User: What is the target, and where does the binder sit on it?

Advisor: It is a Burkholderia UDP-glucose 4-epimerase sequence, possibly a single domain. The site combines the strand at its N-terminus with a neighbouring helix. All structures and binding effects described here are computed, not measured.

User: Here is the target: MTISGELNEADWTVAIETVGVATGGYRCRVHVTVRSPDCRCEHVFPHHRVFATEREAALEGLRSGMTWVEMKKSDTFTY

And the starting minibinder, 91 residues long: NKKYRFRIFIFKKNLKLPGESPEEFEKRRKKDRAFLIEIILAAVELILDFMESNEELKLEEEKEEGFGFKPISFSFKGRRVSIYVSIEEIN

Predicted complex (target, then binder):
């Protein structure tokens, strides 16, 4: 089963898609968008780890995406 | 071989605590971000469990008019969080 999904908030989106790896396991592609007045940022990356299950790949992909959002917002003060 | 996609909409109402200054409010909000990430991931985990258990038995859940949103609302350290969930079939 391929897991895909997205988390949406007013000023960011984290979307993921899992994919099986030929040698076994699953990897996650992460797509992050931040829509603040100072940052119209988009970042797409594969999670660096291969996981035993699609579930783990999806959850850790989402975690890495949300972590990226928090780091980006901490570097940018816009009120 | 149907594929499913979840979409989650998160709405946060950051409620100030009684007597809390705007400065204290912002410090609390920043301090709890990591915990909020864990709460969101726990919600996603439940959604994934639902999708997995209903992959072959989705007809038992057809009573719903197609699909629908039902928000999950809760309060956490002076924050009101609402989570709307959508699960879509992808062709």

How do they meet?

Advisor: The binder's first strand pairs with the target's backbone at Ser4, Glu6 and Asn8. Its first helix lies against the target's Leu59, Leu62 and Met66, with salt bridges to Arg55, Arg63 and Glu70. Substitutions always refer to the binder, and the best design so far is the working design.

User: Imagine a candidate with Y4V+K30R+I37F. How would its affinity compare with the start?

Advisor: Predicted affinity is higher, making this the working design. Ile37 meets only the target's Met66, whereas the larger Phe37 also reaches Trp12 and Glu70. Val4 touches the target's Met1 and forms backbone hydrogen bonds with Thr2 and Ser4, which Tyr4 only grazes. Arg30 makes little contact. Wider burial and longer strand pairing may both contribute.

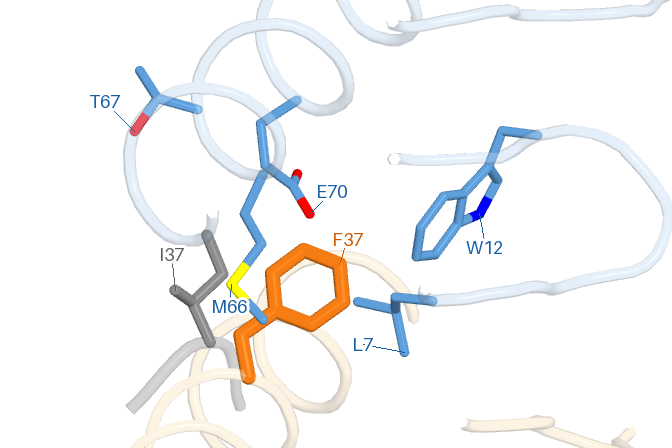
I37F is shown with the old side chain in gray, the new one in orange, and target residues including Trp12, Met66 and Glu70 in blue. Only one of the repeated predictions is pictured each time, with dashes for its possible hydrogen bonds; only those that persist from model to model count as bonds in the text.

User: Does L41F raise, lower or preserve binding?

Advisor: It lowers predicted binding and is dropped. Leu41 rests against the target's Leu62, Arg63 and Met66, while Phe41 loses Leu62. A rigid ring probably fits between these helices less well than leucine.

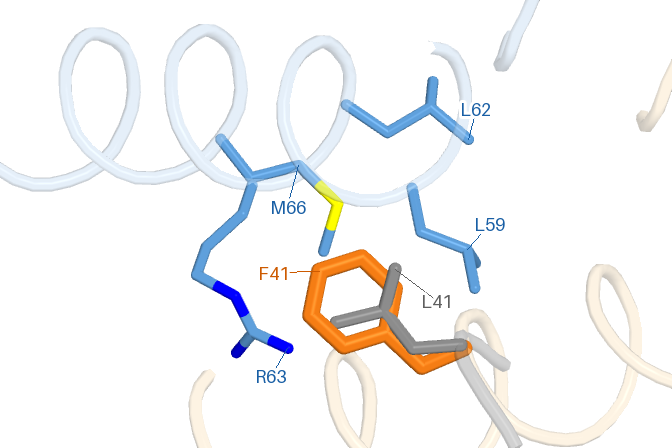
L41F is shown beside the target's Leu59, Leu62, Arg63 and Met66.

User: Is N1S+F37K worse at binding than the working design?

Advisor: Yes, it is predicted to be worse. Position 1 only brushes the target either way. Lys37 keeps the target's Met66 but gives up Trp12 and Glu70, so losing the aromatic surface is the likelier cause.

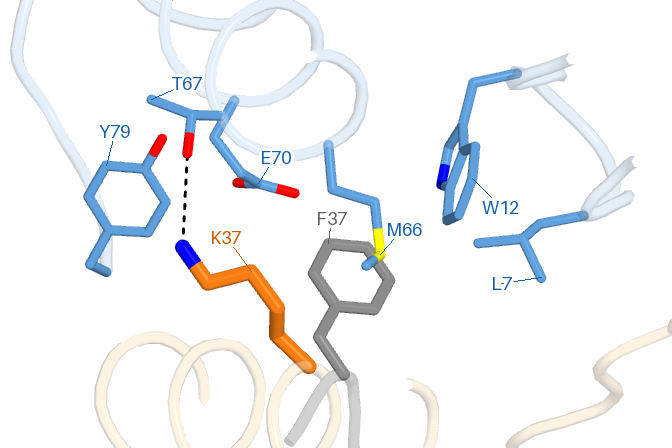
F37K is shown with target residues including Trp12, Met66 and Glu70.

User: Does P22D+A34L gain affinity?

Advisor: Yes, modelled affinity improves, and both substitutions carry forward. Leu34 reaches the target's Glu70, which Ala34 does not, and the binder's Arg79 gains a salt bridge to Glu9. Neither Pro22 nor Asp22 makes steady contact, so any contribution from there is presumably indirect.

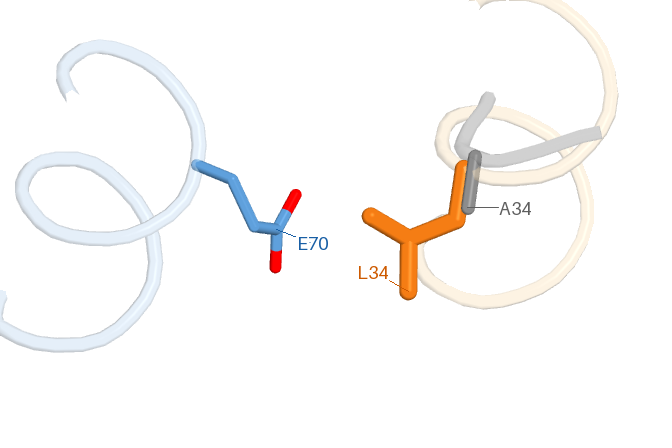
A34L is shown next to the target's Glu70.

User: Would I regret ordering R5Y+R33V+L48R, binding-wise?

Advisor: Probably; predicted binding is far worse, with no reliable placement on the target. The candidate removes salt bridges from Arg5 to the target's Glu6 and from Arg33 to Glu70. It also puts a positive charge where Leu48 meets the target's Ile3 and Arg55. Any of these could hurt.

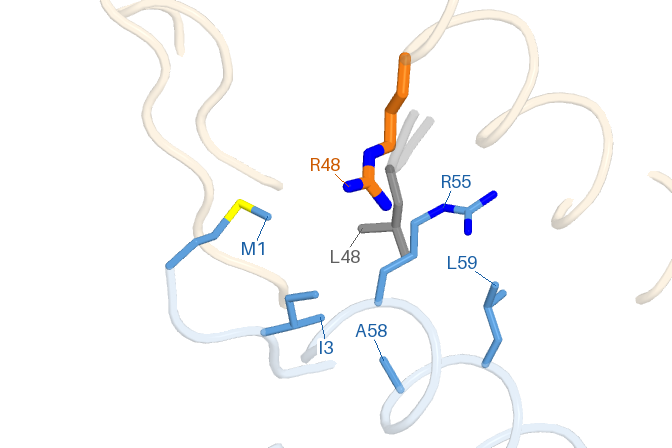
L48R is shown near the target's Ile3, Arg55 and Leu59, with the variant overlaid on the earlier design's pose.

User: Assume V4W+I10A+M51I+S53E is introduced. Is binding predicted to drop?

Advisor: No, it is predicted to rise, and this becomes the working design. Ile51 meets the target's Met1 and Ile3, where Met51 has no lasting contact. Trp4 keeps valine's Met1 contact and strand pairing. Ala10 gives up the target's Leu7 and Trp12 but keeps its backbone bond to Asn8, while position 53 stays off the interface. The added hydrophobic contact is a plausible reason, though no substitution is tested alone.

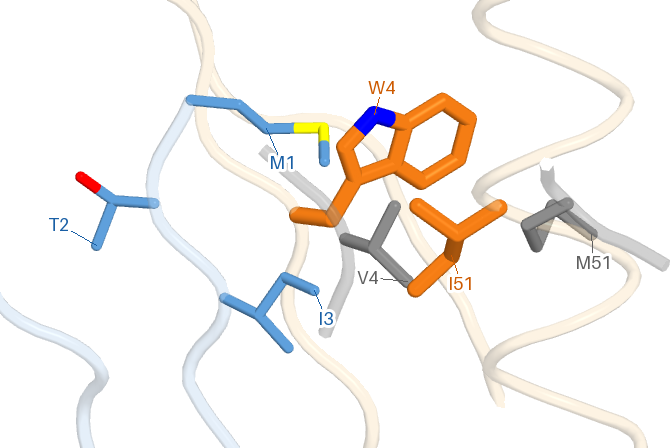
V4W and M51I are shown with the target's Met1, Thr2 and Ile3.

User: How would affinity compare with A10I+F37R?

Advisor: Predicted affinity is lower. Ile10 makes the same contacts as Ala10. Arg37 hydrogen-bonds to the target's Thr67, but loses phenylalanine's contacts with Trp12 and Val69 and brings its charge near Arg63. Together with the lysine candidate, this suggests the patch prefers a hydrophobic ring to a positive side chain.

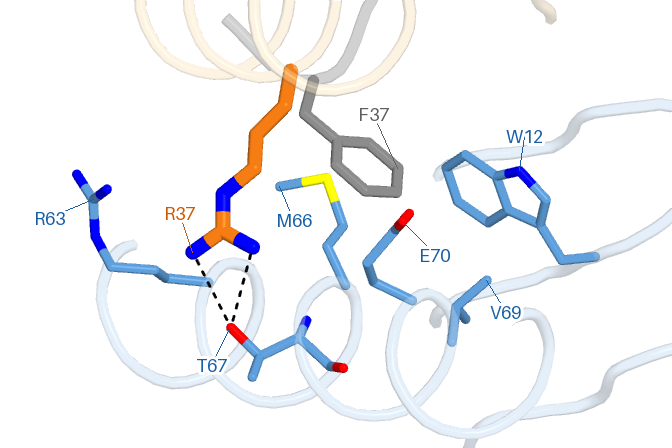
F37R is shown with target residues including Trp12, Arg63, Met66, Thr67 and Val69.

User: Does F6Y+R33E raise, lower or preserve binding?

Advisor: It lowers predicted binding sharply, leaving the binder's position uncertain. Phe6 lies against the target's Ile3, Ser4 and Gly5, where a hydroxyl may be hard to accommodate. Glu33 replaces the salt bridge to the target's Glu70 with likely repulsion. The two effects cannot be separated.

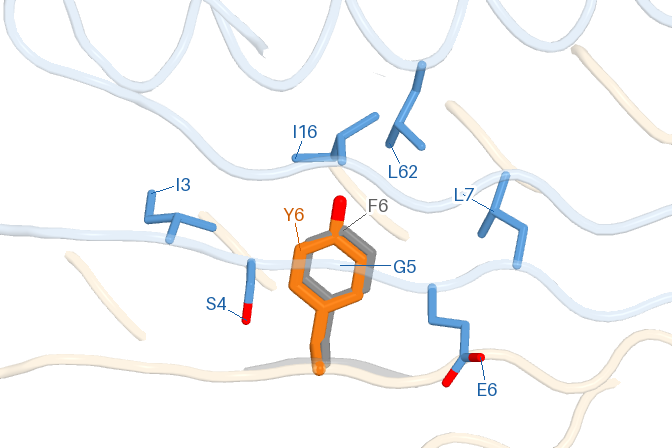
F6Y is shown with target residues including Ile3, Ser4, Gly5 and Leu62.

User: Is R5M+L34I+L41V+L48F a worse binder than the working design?

Advisor: Yes, far worse in the prediction, which gives no dependable complex. Arg5 and Leu34 have only marginal contacts by now. Leu41 covers the target's Arg63 and Met66, and Leu48 meets Arg55, Ala58 and Leu59. Shortening one leucine and enlarging the other may spoil the fit between the helices.

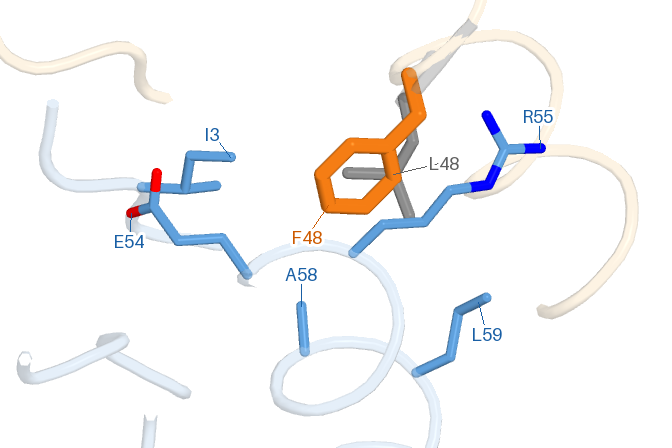
L48F is shown with target residues including Arg55, Ala58 and Leu59.

User: Is K12S+R30K+D32N a gain in affinity?

Advisor: No, it reduces computed affinity. In the working design, Arg30 forms a salt bridge with the target's Glu70; Lys30 touches that residue without the bridge. Positions 12 and 32 have little or no contact before or after, so the lost charge pair is the most visible explanation.

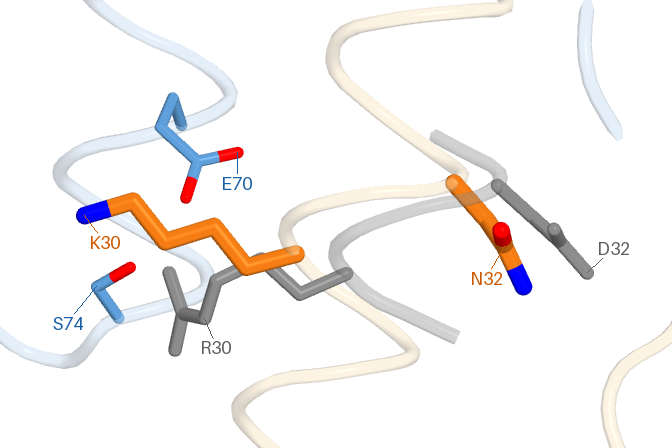
R30K and D32N are shown with the target's Glu70 and Ser74.

User: Would I regret ordering R29E+E45R?

Advisor: Probably, since modelled binding gets worse. Glu29 removes a positive charge near the target's Lys73 but gains no steady contact. Arg45 still touches the target's Leu59, as Glu45 does, but sits close to Arg63, and the binder's Glu52 loses its bridge to Arg55. This positive stretch of the target seems to prefer an acidic partner.

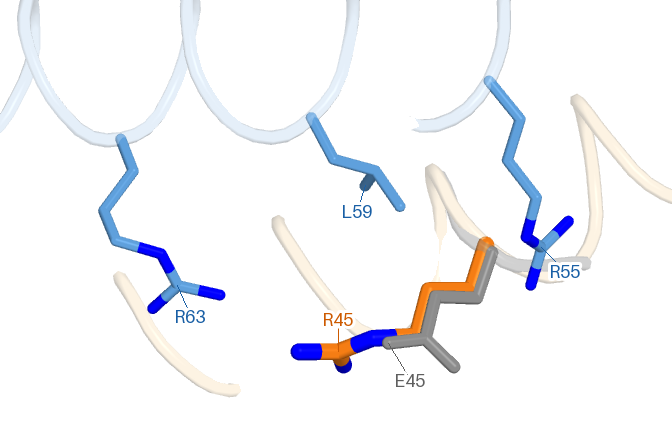
E45R is shown with the target's Arg55, Leu59 and Arg63.

User: With K2G+F6Y+A10V+I40L, is binding predicted to drop?

Advisor: Yes, steeply, and no convincing bound arrangement emerges. Lys2, Phe6 and Ala10 all pair with the target's strand, and Ile40 contacts its Leu7 and Met66. Glycine may loosen the pairing, and leucine changes the shape of a hydrophobic contact. Tyr6 is suspect again, but still not isolated.

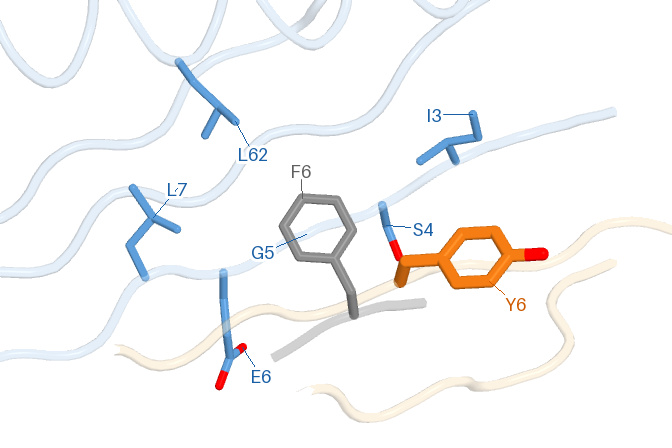
F6Y is shown near the target's Ile3, Gly5 and Leu62, with the variant superimposed on the earlier design's pose.

User: Imagine F6T+I8S+E45Y+E52D. How would affinity compare?

Advisor: Predicted affinity is much lower, and the binder's placement is unresolved. Small polar residues replace Phe6 and Ile8, which cover the target's Ile3 and Leu7, probably stripping hydrophobic support from the paired strands. Tyr45 also removes an acid beside the target's Leu59, and the shorter Asp52 may not reach Arg55.

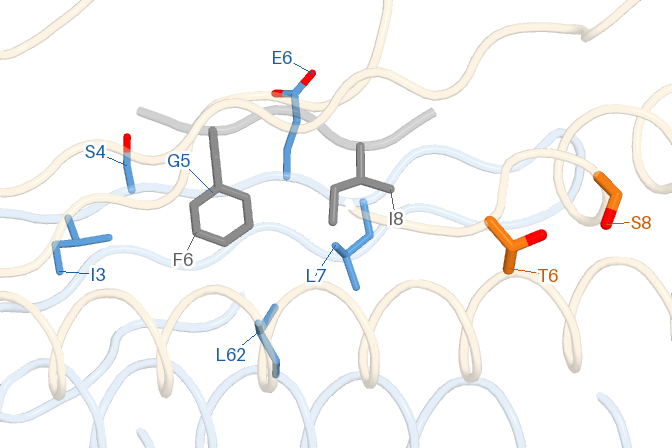
F6T and I8S are shown along the target's Ile3 to Leu7, with the variant placed on the earlier design's pose.

User: Does F9Q raise, lower or preserve binding?

Advisor: It raises predicted binding and joins the working design. Phe9 simply leans on the target's Asn8. Gln9 keeps that contact and adds a hydrogen bond to the Asn8 backbone, so an amide appears to suit this polar spot better than a ring.

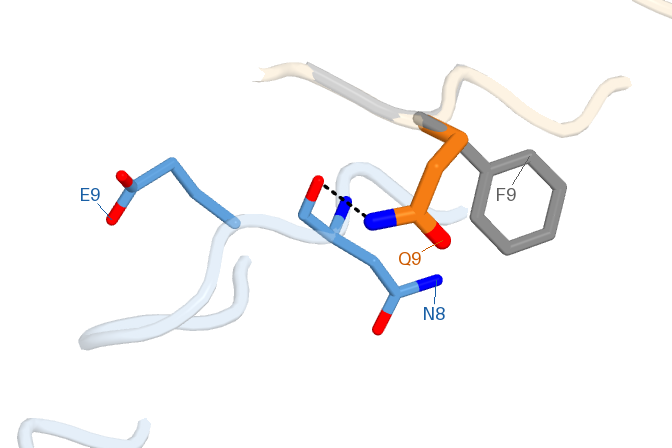
F9Q is shown beside the target's Asn8 and Glu9.

User: Is K3E+R33G+L41F+L48F worse than this working design?

Advisor: Yes, its predicted binding is far worse, without a trustworthy pose. Lys3 hardly contacts the target, but Gly33 removes the bridge to the target's Glu70 and may destabilize the binder's helix. Phe41 is already unfavorable alone, and Phe48 may crowd the target's Arg55 and Leu59.

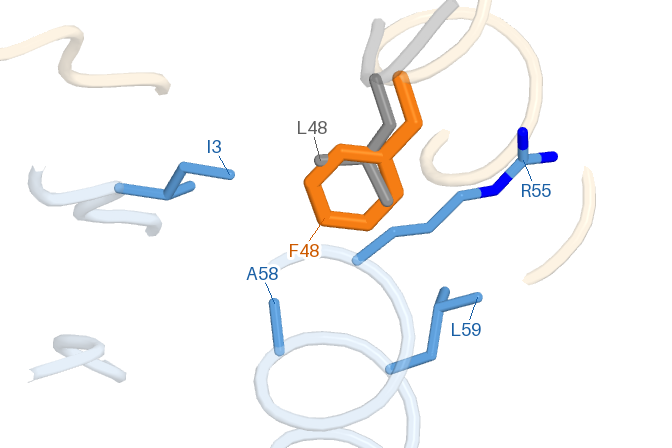
L48F is shown with the target's Ile3, Arg55, Ala58 and Leu59.

User: Does W4Y+L34R+V44I gain affinity?

Advisor: No, expected affinity falls greatly, and the model cannot place the binder with confidence. Trp4 lies against the target's Met1, Leu34 only skims Glu70, and Val44 sits against Leu59 and Leu62. Isoleucine might overfill that space, but the contacts do not identify the cause.

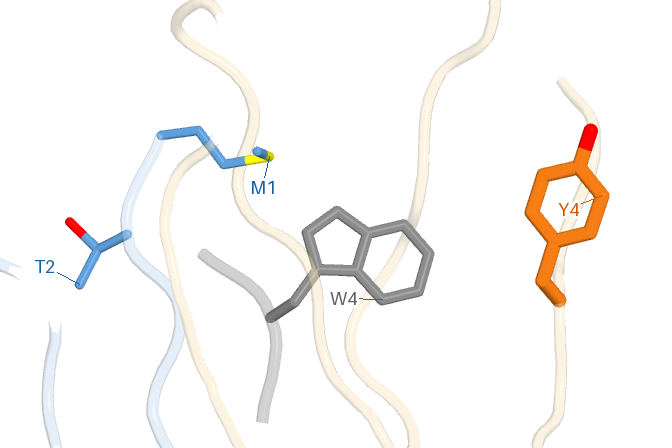
W4Y is shown by the target's Met1 and Thr2, with the variant overlaid on the earlier design's pose.

User: Is R5H+F6L+A10L something I'd regret ordering?

Advisor: Probably; predicted binding is much worse. His5 gains a hydrogen bond to the target's Ser4, and Leu10 adds contacts with Leu7 and Trp12. However, Leu6 keeps only the backbone pairing, losing phenylalanine's fit against the target's Ile3, Ser4 and Gly5, and the binder's Gln9 lets go of Asn8. These losses apparently outweigh the gains.

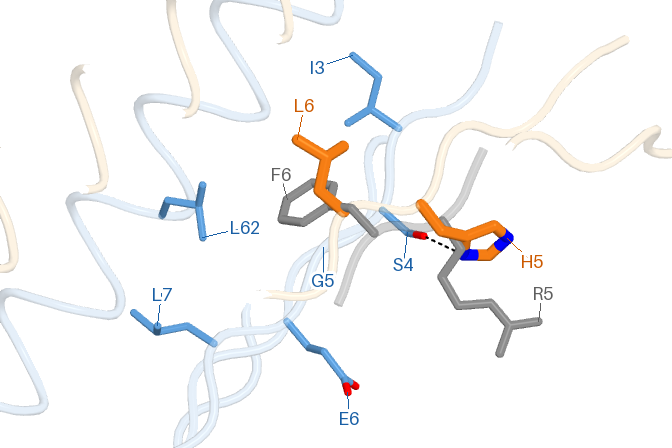
R5H and F6L are shown with target residues including Ile3, Ser4 and Gly5.

User: Assume W4L+R5S+R7E+E26L. Is binding predicted to drop?

Advisor: Yes, by a large margin. Leu4 pairs with the target's Ser4 and Glu6, whereas Trp4 pairs with Thr2 and Ser4, suggesting that the strand slips out of register. Glu7 loses arginine's salt bridge to the target's Glu6. Ser5 makes only faint contact, and Leu26 newly touches the target's Tyr79, evidently without compensating.

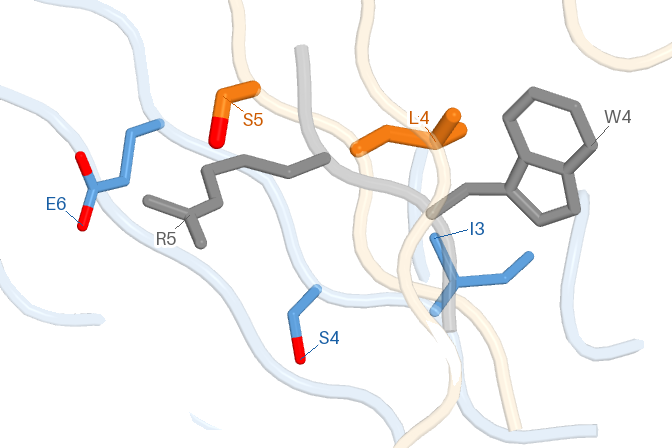
W4L and R5S are shown with the target's Ile3, Ser4 and Glu6, with the old binder overlaid on the new pose.

User: Imagine only V44A differs. How would affinity compare?

Advisor: Predicted affinity is far lower. Val44 nestles against the target's Leu59 and Leu62, which Ala44 scarcely reaches, and the binder's Leu48 and Gln9 lose contacts too. Since this substitution stands alone, it suggests that filling this hydrophobic space supports the wider interface.

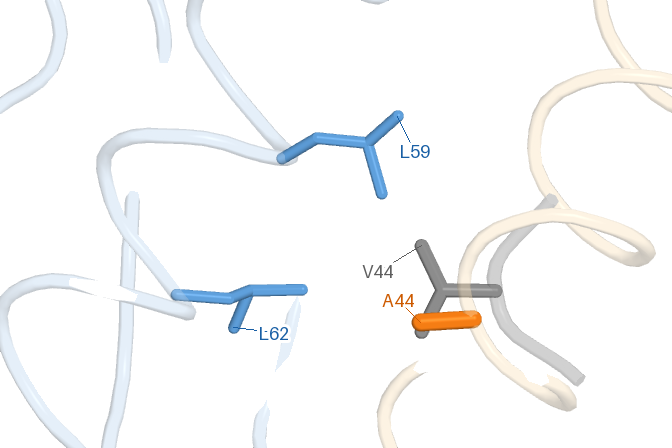
V44A is shown with the target's Leu59 and Leu62.

User: Which design is best overall, and what does this target want?

Advisor: The best is the working design completed by F9Q, with a confidently modelled interface and far better predicted binding than the start. It carries Y4W+F9Q+I10A+P22D+K30R+A34L+I37F+M51I+S53E.

Its sequence is: NKKWRFRIQAFKKNLKLPGESDEEFEKRRRKDRLFLFEIILAAVELILDFIEENEELKLEEEKEEGFGFKPISFSFKGRRVSIYVSIEEIN

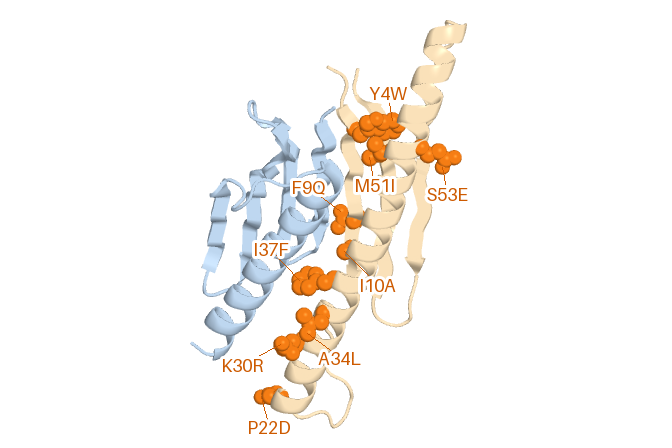
The whole final complex is shown with the target in pale blue, the binder in pale orange, and side chains that differ from the start as orange spheres.

The predictions favor a binder strand paired in register with the target's Thr2 through Asn8. On the binder, Trp4, Phe6 and Ile8 provide hydrophobic cover, Arg7 meets the target's Glu6, and Gln9 offers a hydrogen bond to Asn8.

Along the binder's helix, they favor closely fitted hydrophobic side chains: Phe37 against the target's Trp12, Met66 and Val69, Leu41 against Arg63 and Met66, Val44 against Leu59 and Leu62, Leu48 against Arg55 and Leu59, and Ile51 against Met1 and Ile3. Complementary charges flank these, with binder arginines at 30 and 33 facing the target's Glu70 and acids at 45, 49 and 52 facing Arg55.

The clearest things to avoid are alanine at binder position 44 and phenylalanine at 41, each tested alone. The predictions also disfavor positive charge at 37 or 45 and replacing Phe6, Arg33 or Leu48, though that evidence comes from combined substitutions.